Fitting a minibinder to the mixed polar and nonpolar face of a MarR regulator

A surface that mixes nonpolar side chains with charged ones sets a binder two tasks at once: it must cover the hydrocarbon closely, and it must leave each charge with a partner or with access to water. The site considered here, on a MarR family winged helix-turn-helix transcriptional regulator from Eubacteriales, is such a surface. It is mostly helical, with leucine, isoleucine and alanine lying among glutamate, arginine and lysine.

Target sequence: MEKDKEFTVARLILRMANQIVKNRNLHVKALGLTTEQADSLLFFLSHENAVINDLKDYLRVTHQTARGIVQRMEGKGVVTTRKSPTDGRYQVVSLSEKGRKMGAILLENGIQTGSRLLHGMTPEQEDLFLQLMQLALENVENHPISSGEGMLPPEIL

Starting design, an 82-residue minibinder: MKIAEFFRRLREKYNGDPMRHSAAALADLRAYAAEAGVDYVDLLTVFVVSHVKKITIEQIEAADKAYPGDPFKMSKRLFEIR

Predicted complex (target, then binder):
């Protein structure tokens, strides 16, 4: 296994990703949010005066689903809604004071996750690691494996 | 040290972009919050809002002048800009 870098690298990346997702899900749950609510909160933190349709497009869900997410977040006191002053058909979503604090906490956890990954590296190693991860990501995105059902057996992946 | 002066020094320390050095900047926030006796989460909220809304140091200074030592009220004012 140590001699097969190609297999080892792919397995390590998958294991890291799974652990990162698991840890984030526990953190989000401890804040009293669903994963979609946490993603939506971070979206509204970065997109002042966004409407529900903007969230729909961001999450790639139906308008009914996006509206339900916003309604539940409003019920938790994380967001407020108001009619758009330029078009009363649309509701503008804003973070509440609670929402801004929770958004800051979520962003901090993301930074701490990166810090844990880089722990024990020198600054030069951190820079190199980031560059190599970016290159690897470009390789995966520019050379996608087959998405057709008959092209690649799943067991090879 | 005033909250606005802390953020001025933070930006100077990290060449205008403390978020590119986020783990180190967060450590500095924790150290300042402890030393100055201000709530860390409120200070963190000022830091995050300032980044996402591209708040200038002059705007942070104005907020600090309006609400001295109160990062909770500062963050609210800064979030409502623009």

All structures and outcomes below are computed predictions, with no affinity measurement behind them. Each variant is made from, and compared with, the working design, meaning the best one so far. At the outset this is the starting design, which meets the target with helices 2, 3 and 5.

The first variant combines D42→W in helix 3 with F72→N in helix 5, and the modelled interface is about unchanged. Tryptophan gives up the aspartate's salt bridge to target K101 and finds no lasting contact. Asparagine loses the phenylalanine's packing against K101 but hydrogen-bonds to target E97. Gain and loss may offset each other, though the pair cannot show this. Neither substitution is kept.

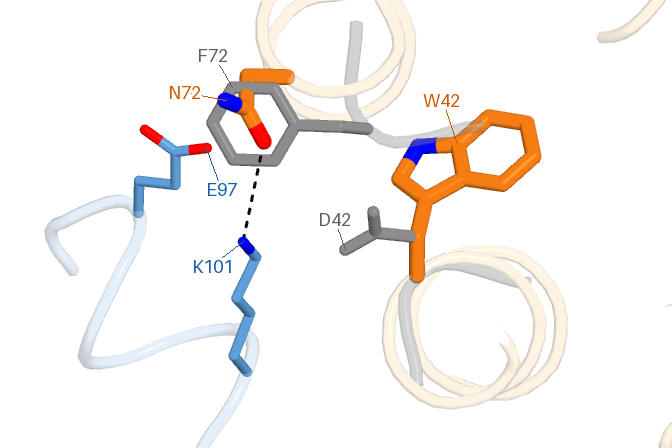
D42→W and F72→N beside target E97 and K101, with old side chains in gray, new ones in orange and target residues in blue. Here and below, any dashes link polar atoms that lie close in one sampled model; the text follows the consensus of the predictions, so the two can differ.

F72→Y, on its own, leaves the modelled interface much as it was. Tyrosine still rests against target E97 and adds a hydrogen bond to it, while the contact with target K101 disappears. The exchange appears to be an even one, and F72 stays.

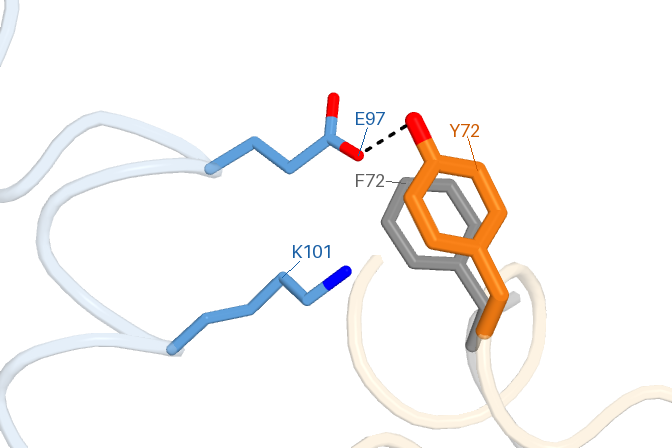
F72→Y with target E97 and K101.

With L44→K in helix 3 and F79→L in helix 5, the modelled interface deteriorates. In the working design, binder L44 lies against target A104 and E108, and F79 against target L95 and R100. The variant cannot be placed reliably on the target, so its contacts are unknown. Burying a charge and removing an aromatic ring could each be costly, but their effects are not separated here.

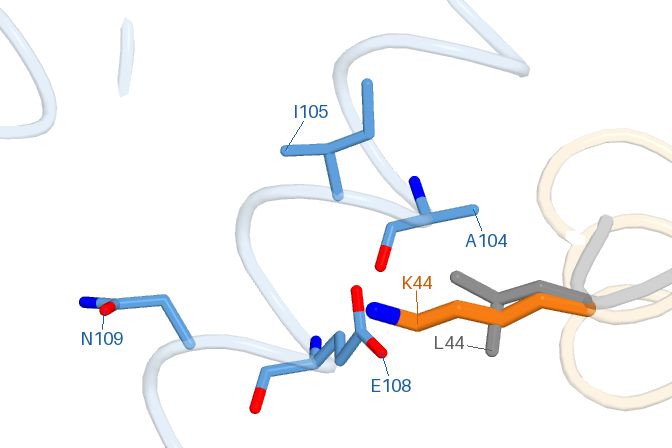
L44→K, laid onto the working design's pose, with target A104, I105, E108 and N109.

The single substitution L44→A also makes the modelled interface deteriorate. Again no dependable binding geometry emerges. Alanine introduces no charge, so the likely problem is lost bulk: a methyl group cannot fill the space that leucine occupies against target A104 and E108. The leucine is retained.

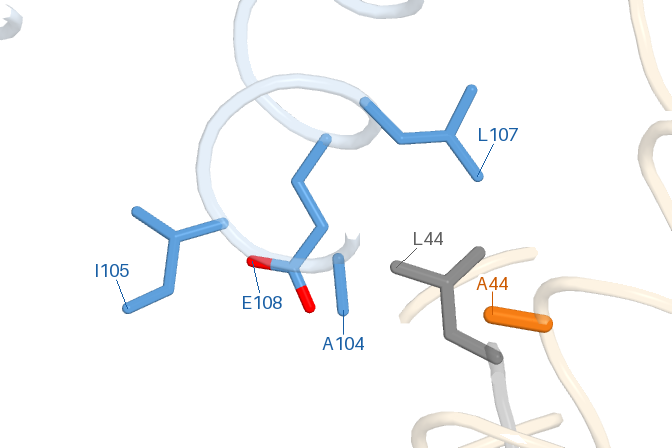
L44→A with target A104, I105, L107 and E108.

V41→I, in helix 3, makes little difference to the modelled interface. Valine sits against target K101 and I105, whereas isoleucine, although one carbon larger, only grazes I105. The added hydrocarbon brings no added packing, and V41 remains.

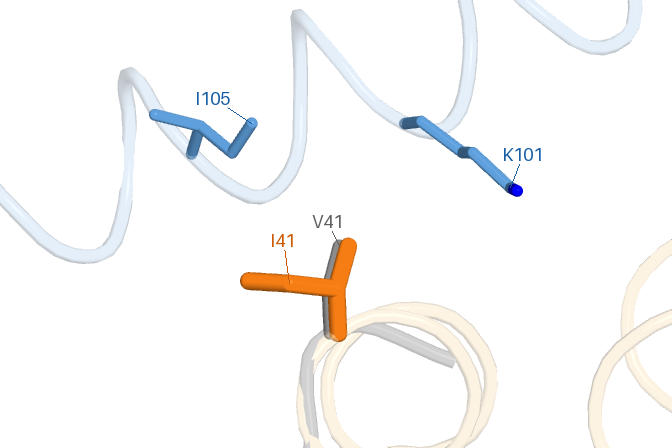
V41→I with target K101 and I105.

After D42→Q, the modelled interface holds about level. The neutral amide cannot form the salt bridge with target K101 and hardly meets that lysine. In this design the ion pair seems dispensable, perhaps because water competes well for both charges. The working design keeps D42.

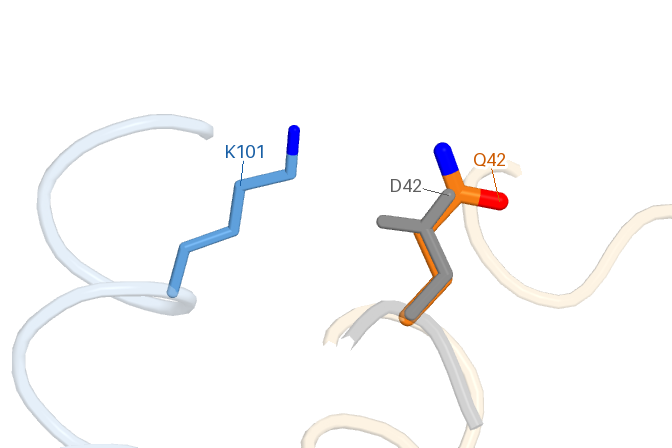
D42→Q with target K101.

The helix 3 substitution V49→E produces no clear change in the modelled interface. A glancing contact between valine and target R100 becomes a salt bridge. Pairing two flexible, charged side chains costs them hydration and freedom of movement, which may cancel the attraction. The glutamate is not adopted.

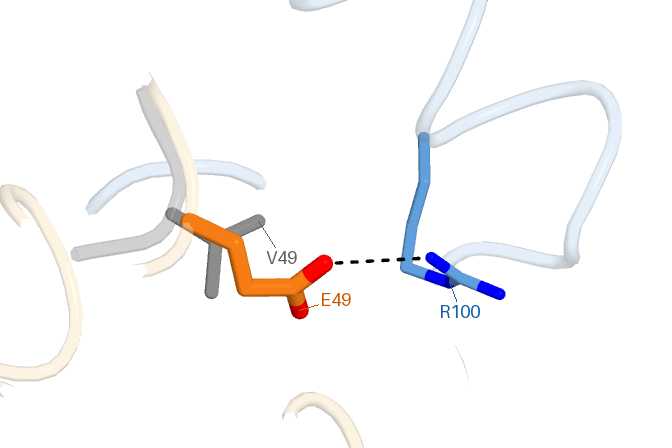
V49→E with target R100.

When helix 3 carries V48→L, the modelled interface deteriorates. Valine fits against target A104 and L107, but the leucine variant has no trustworthy placement from which to read contacts. Both residues are nonpolar, so shape is the probable cause, with the longer leucine crowding a spot that the compact valine already fills. V48 stays.

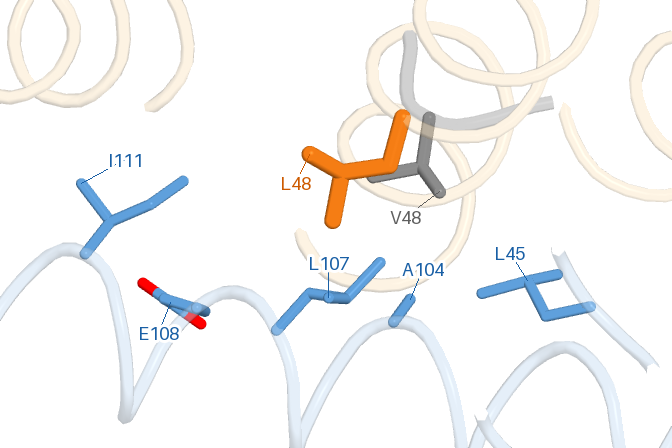
V48→L with target L45, A104, L107, E108 and I111.

S22→G in helix 2 comes together with F79→Y, and the modelled interface improves. Glycine retains only a trace of the serine's contact with target I111. Tyrosine preserves the ring's packing against target L95 and R100 and adds hydrogen bonds to the backbone of target F44 and L95. A hydroxyl that anchors an already seated ring is an appealing explanation, although neither substitution is tested alone. Both enter the working design.

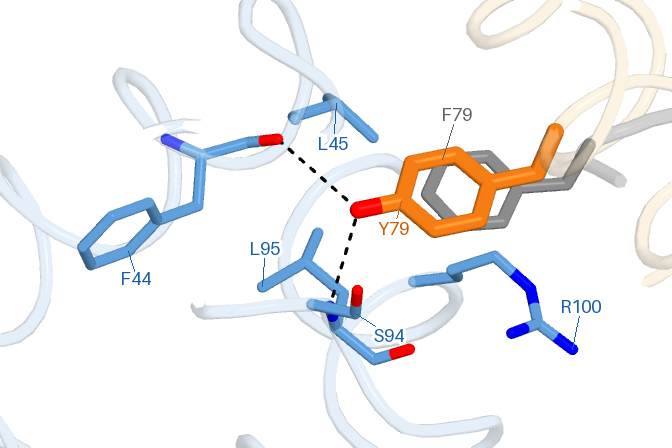
F79→Y with target F44, L45, S94, L95 and R100.

With K76→N in helix 5, the modelled interface improves greatly. The lysine, which pairs with target E97 in the starting design, merely leans on target R100 in the working design, placing like charges close together. Asparagine hydrogen-bonds to both E97 and R100 and also packs against E97. Its short, neutral amide can both donate and accept, which probably suits these oppositely charged neighbours. The gain comes despite losses elsewhere: binder M19 leaves target I111, binder V52 leaves target S46, and Y79 loses its bond to target F44. N76 is carried forward.

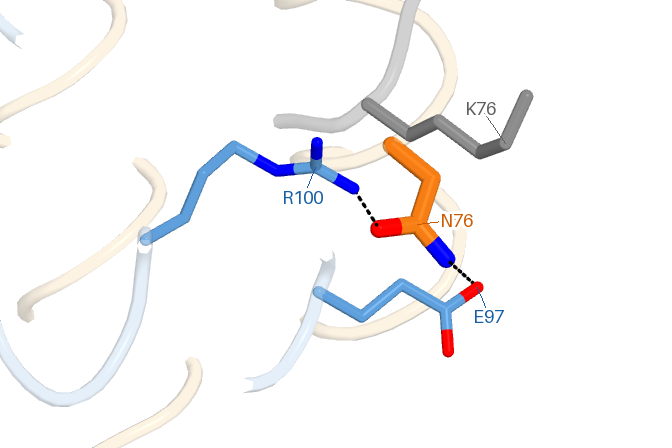
K76→N with target E97 and R100.

Y79→P causes the modelled interface to deteriorate sharply. The tyrosine's hydrogen bond to the target L95 backbone and its packing against target R100 both vanish, and proline makes no persistent contact in their place. Lacking a backbone NH, proline may also distort helix 5. Y79 is kept.

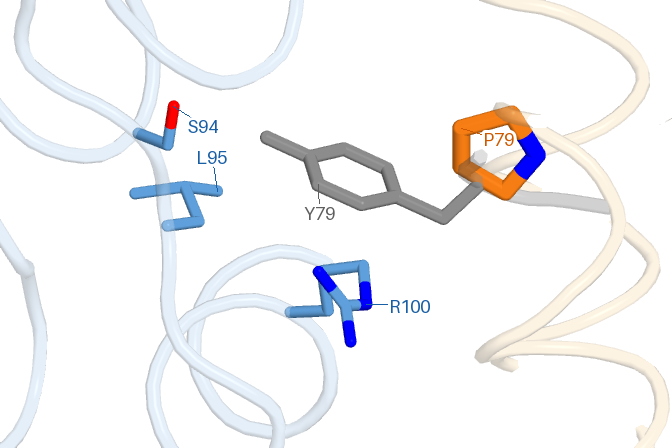
Y79→P with target S94, L95 and R100.

The modelled interface is essentially the same after D42→E. Glutamate is one methylene longer than aspartate but forms the same salt bridge with target K101, presumably because the flexible lysine accommodates either length. D42 remains.

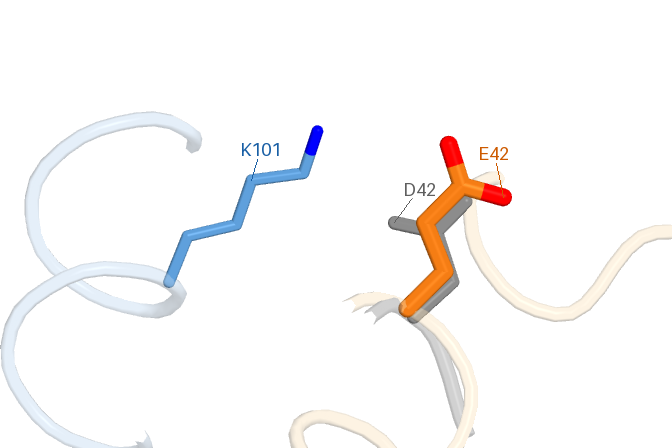
D42→E with target K101.

D42→W now appears by itself, and the modelled interface deteriorates severely. The salt bridge to target K101 is lost, and tryptophan settles against nothing on the target. The disturbance also spreads: binder F72 parts from K101, N76 loses its hydrogen bond to target E97, and V52 shifts from target L45 to S46. The starting design tolerates glutamine here, and even tryptophan when F72→N accompanies it, so the missing charge is unlikely to be the whole cause. More plausibly, the bulky ring upsets the present arrangement of F72 and N76, making its effect depend on the surrounding sequence. The variant is set aside.

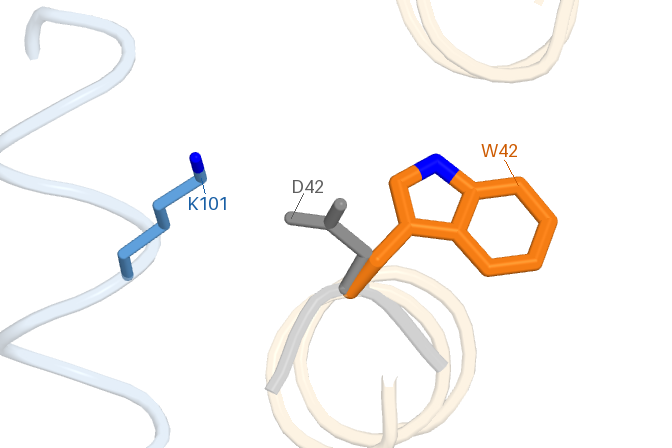
D42→W with target K101.

V52→F, in helix 3, improves the modelled interface. Valine reaches only target L45, while phenylalanine spans target L45, S46 and L107. In contrast to position 48, one helical turn away, this position seems to have room for a larger nonpolar side chain and more surface for it to cover. F52 joins the working design.

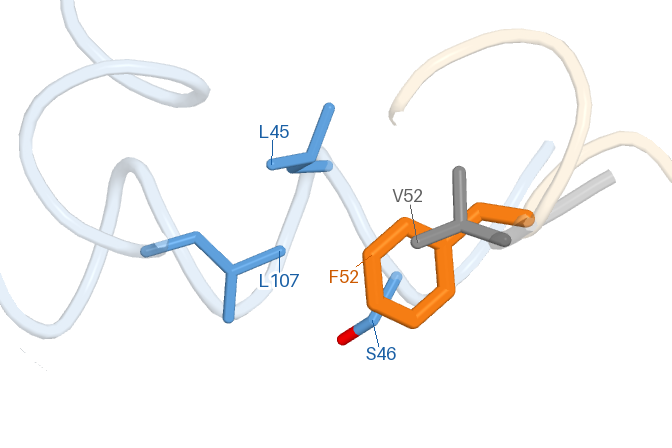
V52→F with target L45, S46 and L107.

A large deterioration of the modelled interface follows R30→V in helix 2. Arginine forms a salt bridge with target E108, whereas the short, uncharged valine has no stable contact with the target. Because binder L26 and L44 lie against E108, that glutamate may be partly shielded from water and especially dependent on a countercharge. R30 is retained.

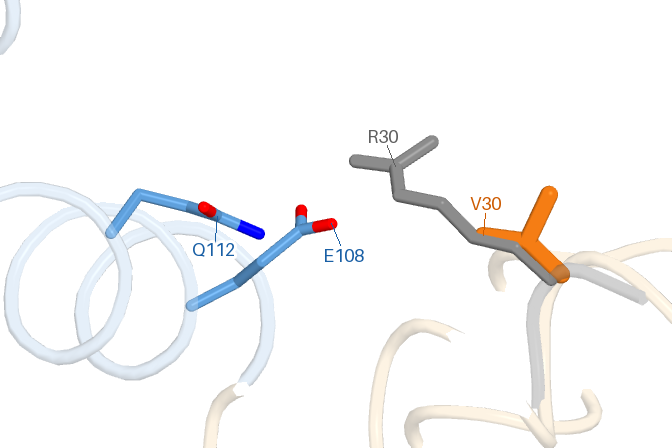
R30→V with target E108 and Q112.

When A23→L in helix 2 is paired with V41→I, the modelled interface deteriorates. Alanine lightly brushes target I111 and S115, and leucine packs against S115. Isoleucine contacts target K101 and I105 just as valine does. These contacts do not explain the decline. The earlier neutral result for V41→I casts suspicion on the leucine, but it comes from a different working design. Neither substitution is kept.

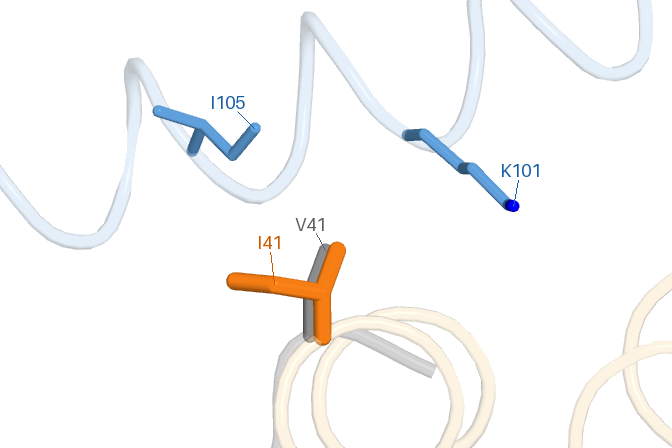
V41→I with target K101 and I105.

The best design overall thus carries S22→G, V52→F, K76→N and F79→Y. Its modelled interface is greatly improved over that of the starting design and is predicted with confidence.

Final sequence: MKIAEFFRRLREKYNGDPMRHGAAALADLRAYAAEAGVDYVDLLTVFVVSHFKKITIEQIEAADKAYPGDPFKMSNRLYEIR

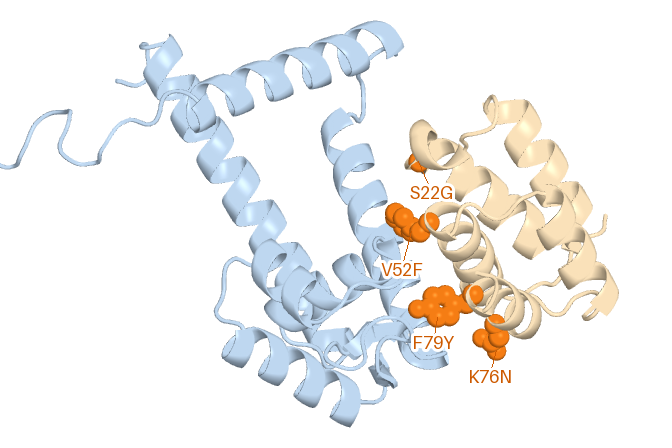
The whole final complex, with the target in pale blue, the binder in pale orange and the side chains that differ from the start as orange spheres.

For this target, the predictions favor a nonpolar centre on binder helix 3, sized position by position: leucine at 44 and compact valine at 48 over target A104 and its neighbours, and an aromatic ring at 52 across target L45, S46 and L107. Around that centre they favor well-placed polar partners, namely arginine at 30 for target E108 and a short amide at 76 for target E97 and R100. Tyrosine at 79, favored in company with glycine at 22, supplies both ring packing and a hydrogen bond to the target L95 backbone. Either acidic residue serves at 42 opposite target K101, while an extra salt bridge from 49 or hydrogen bond from 72 brings no predicted gain. The changes to avoid, on these predictions, are shrinking binder L44, lengthening V48, replacing R30 with a short nonpolar residue, placing proline at 79, combining leucine at 23 with isoleucine at 41, and putting tryptophan at 42 in a design with F72 and N76.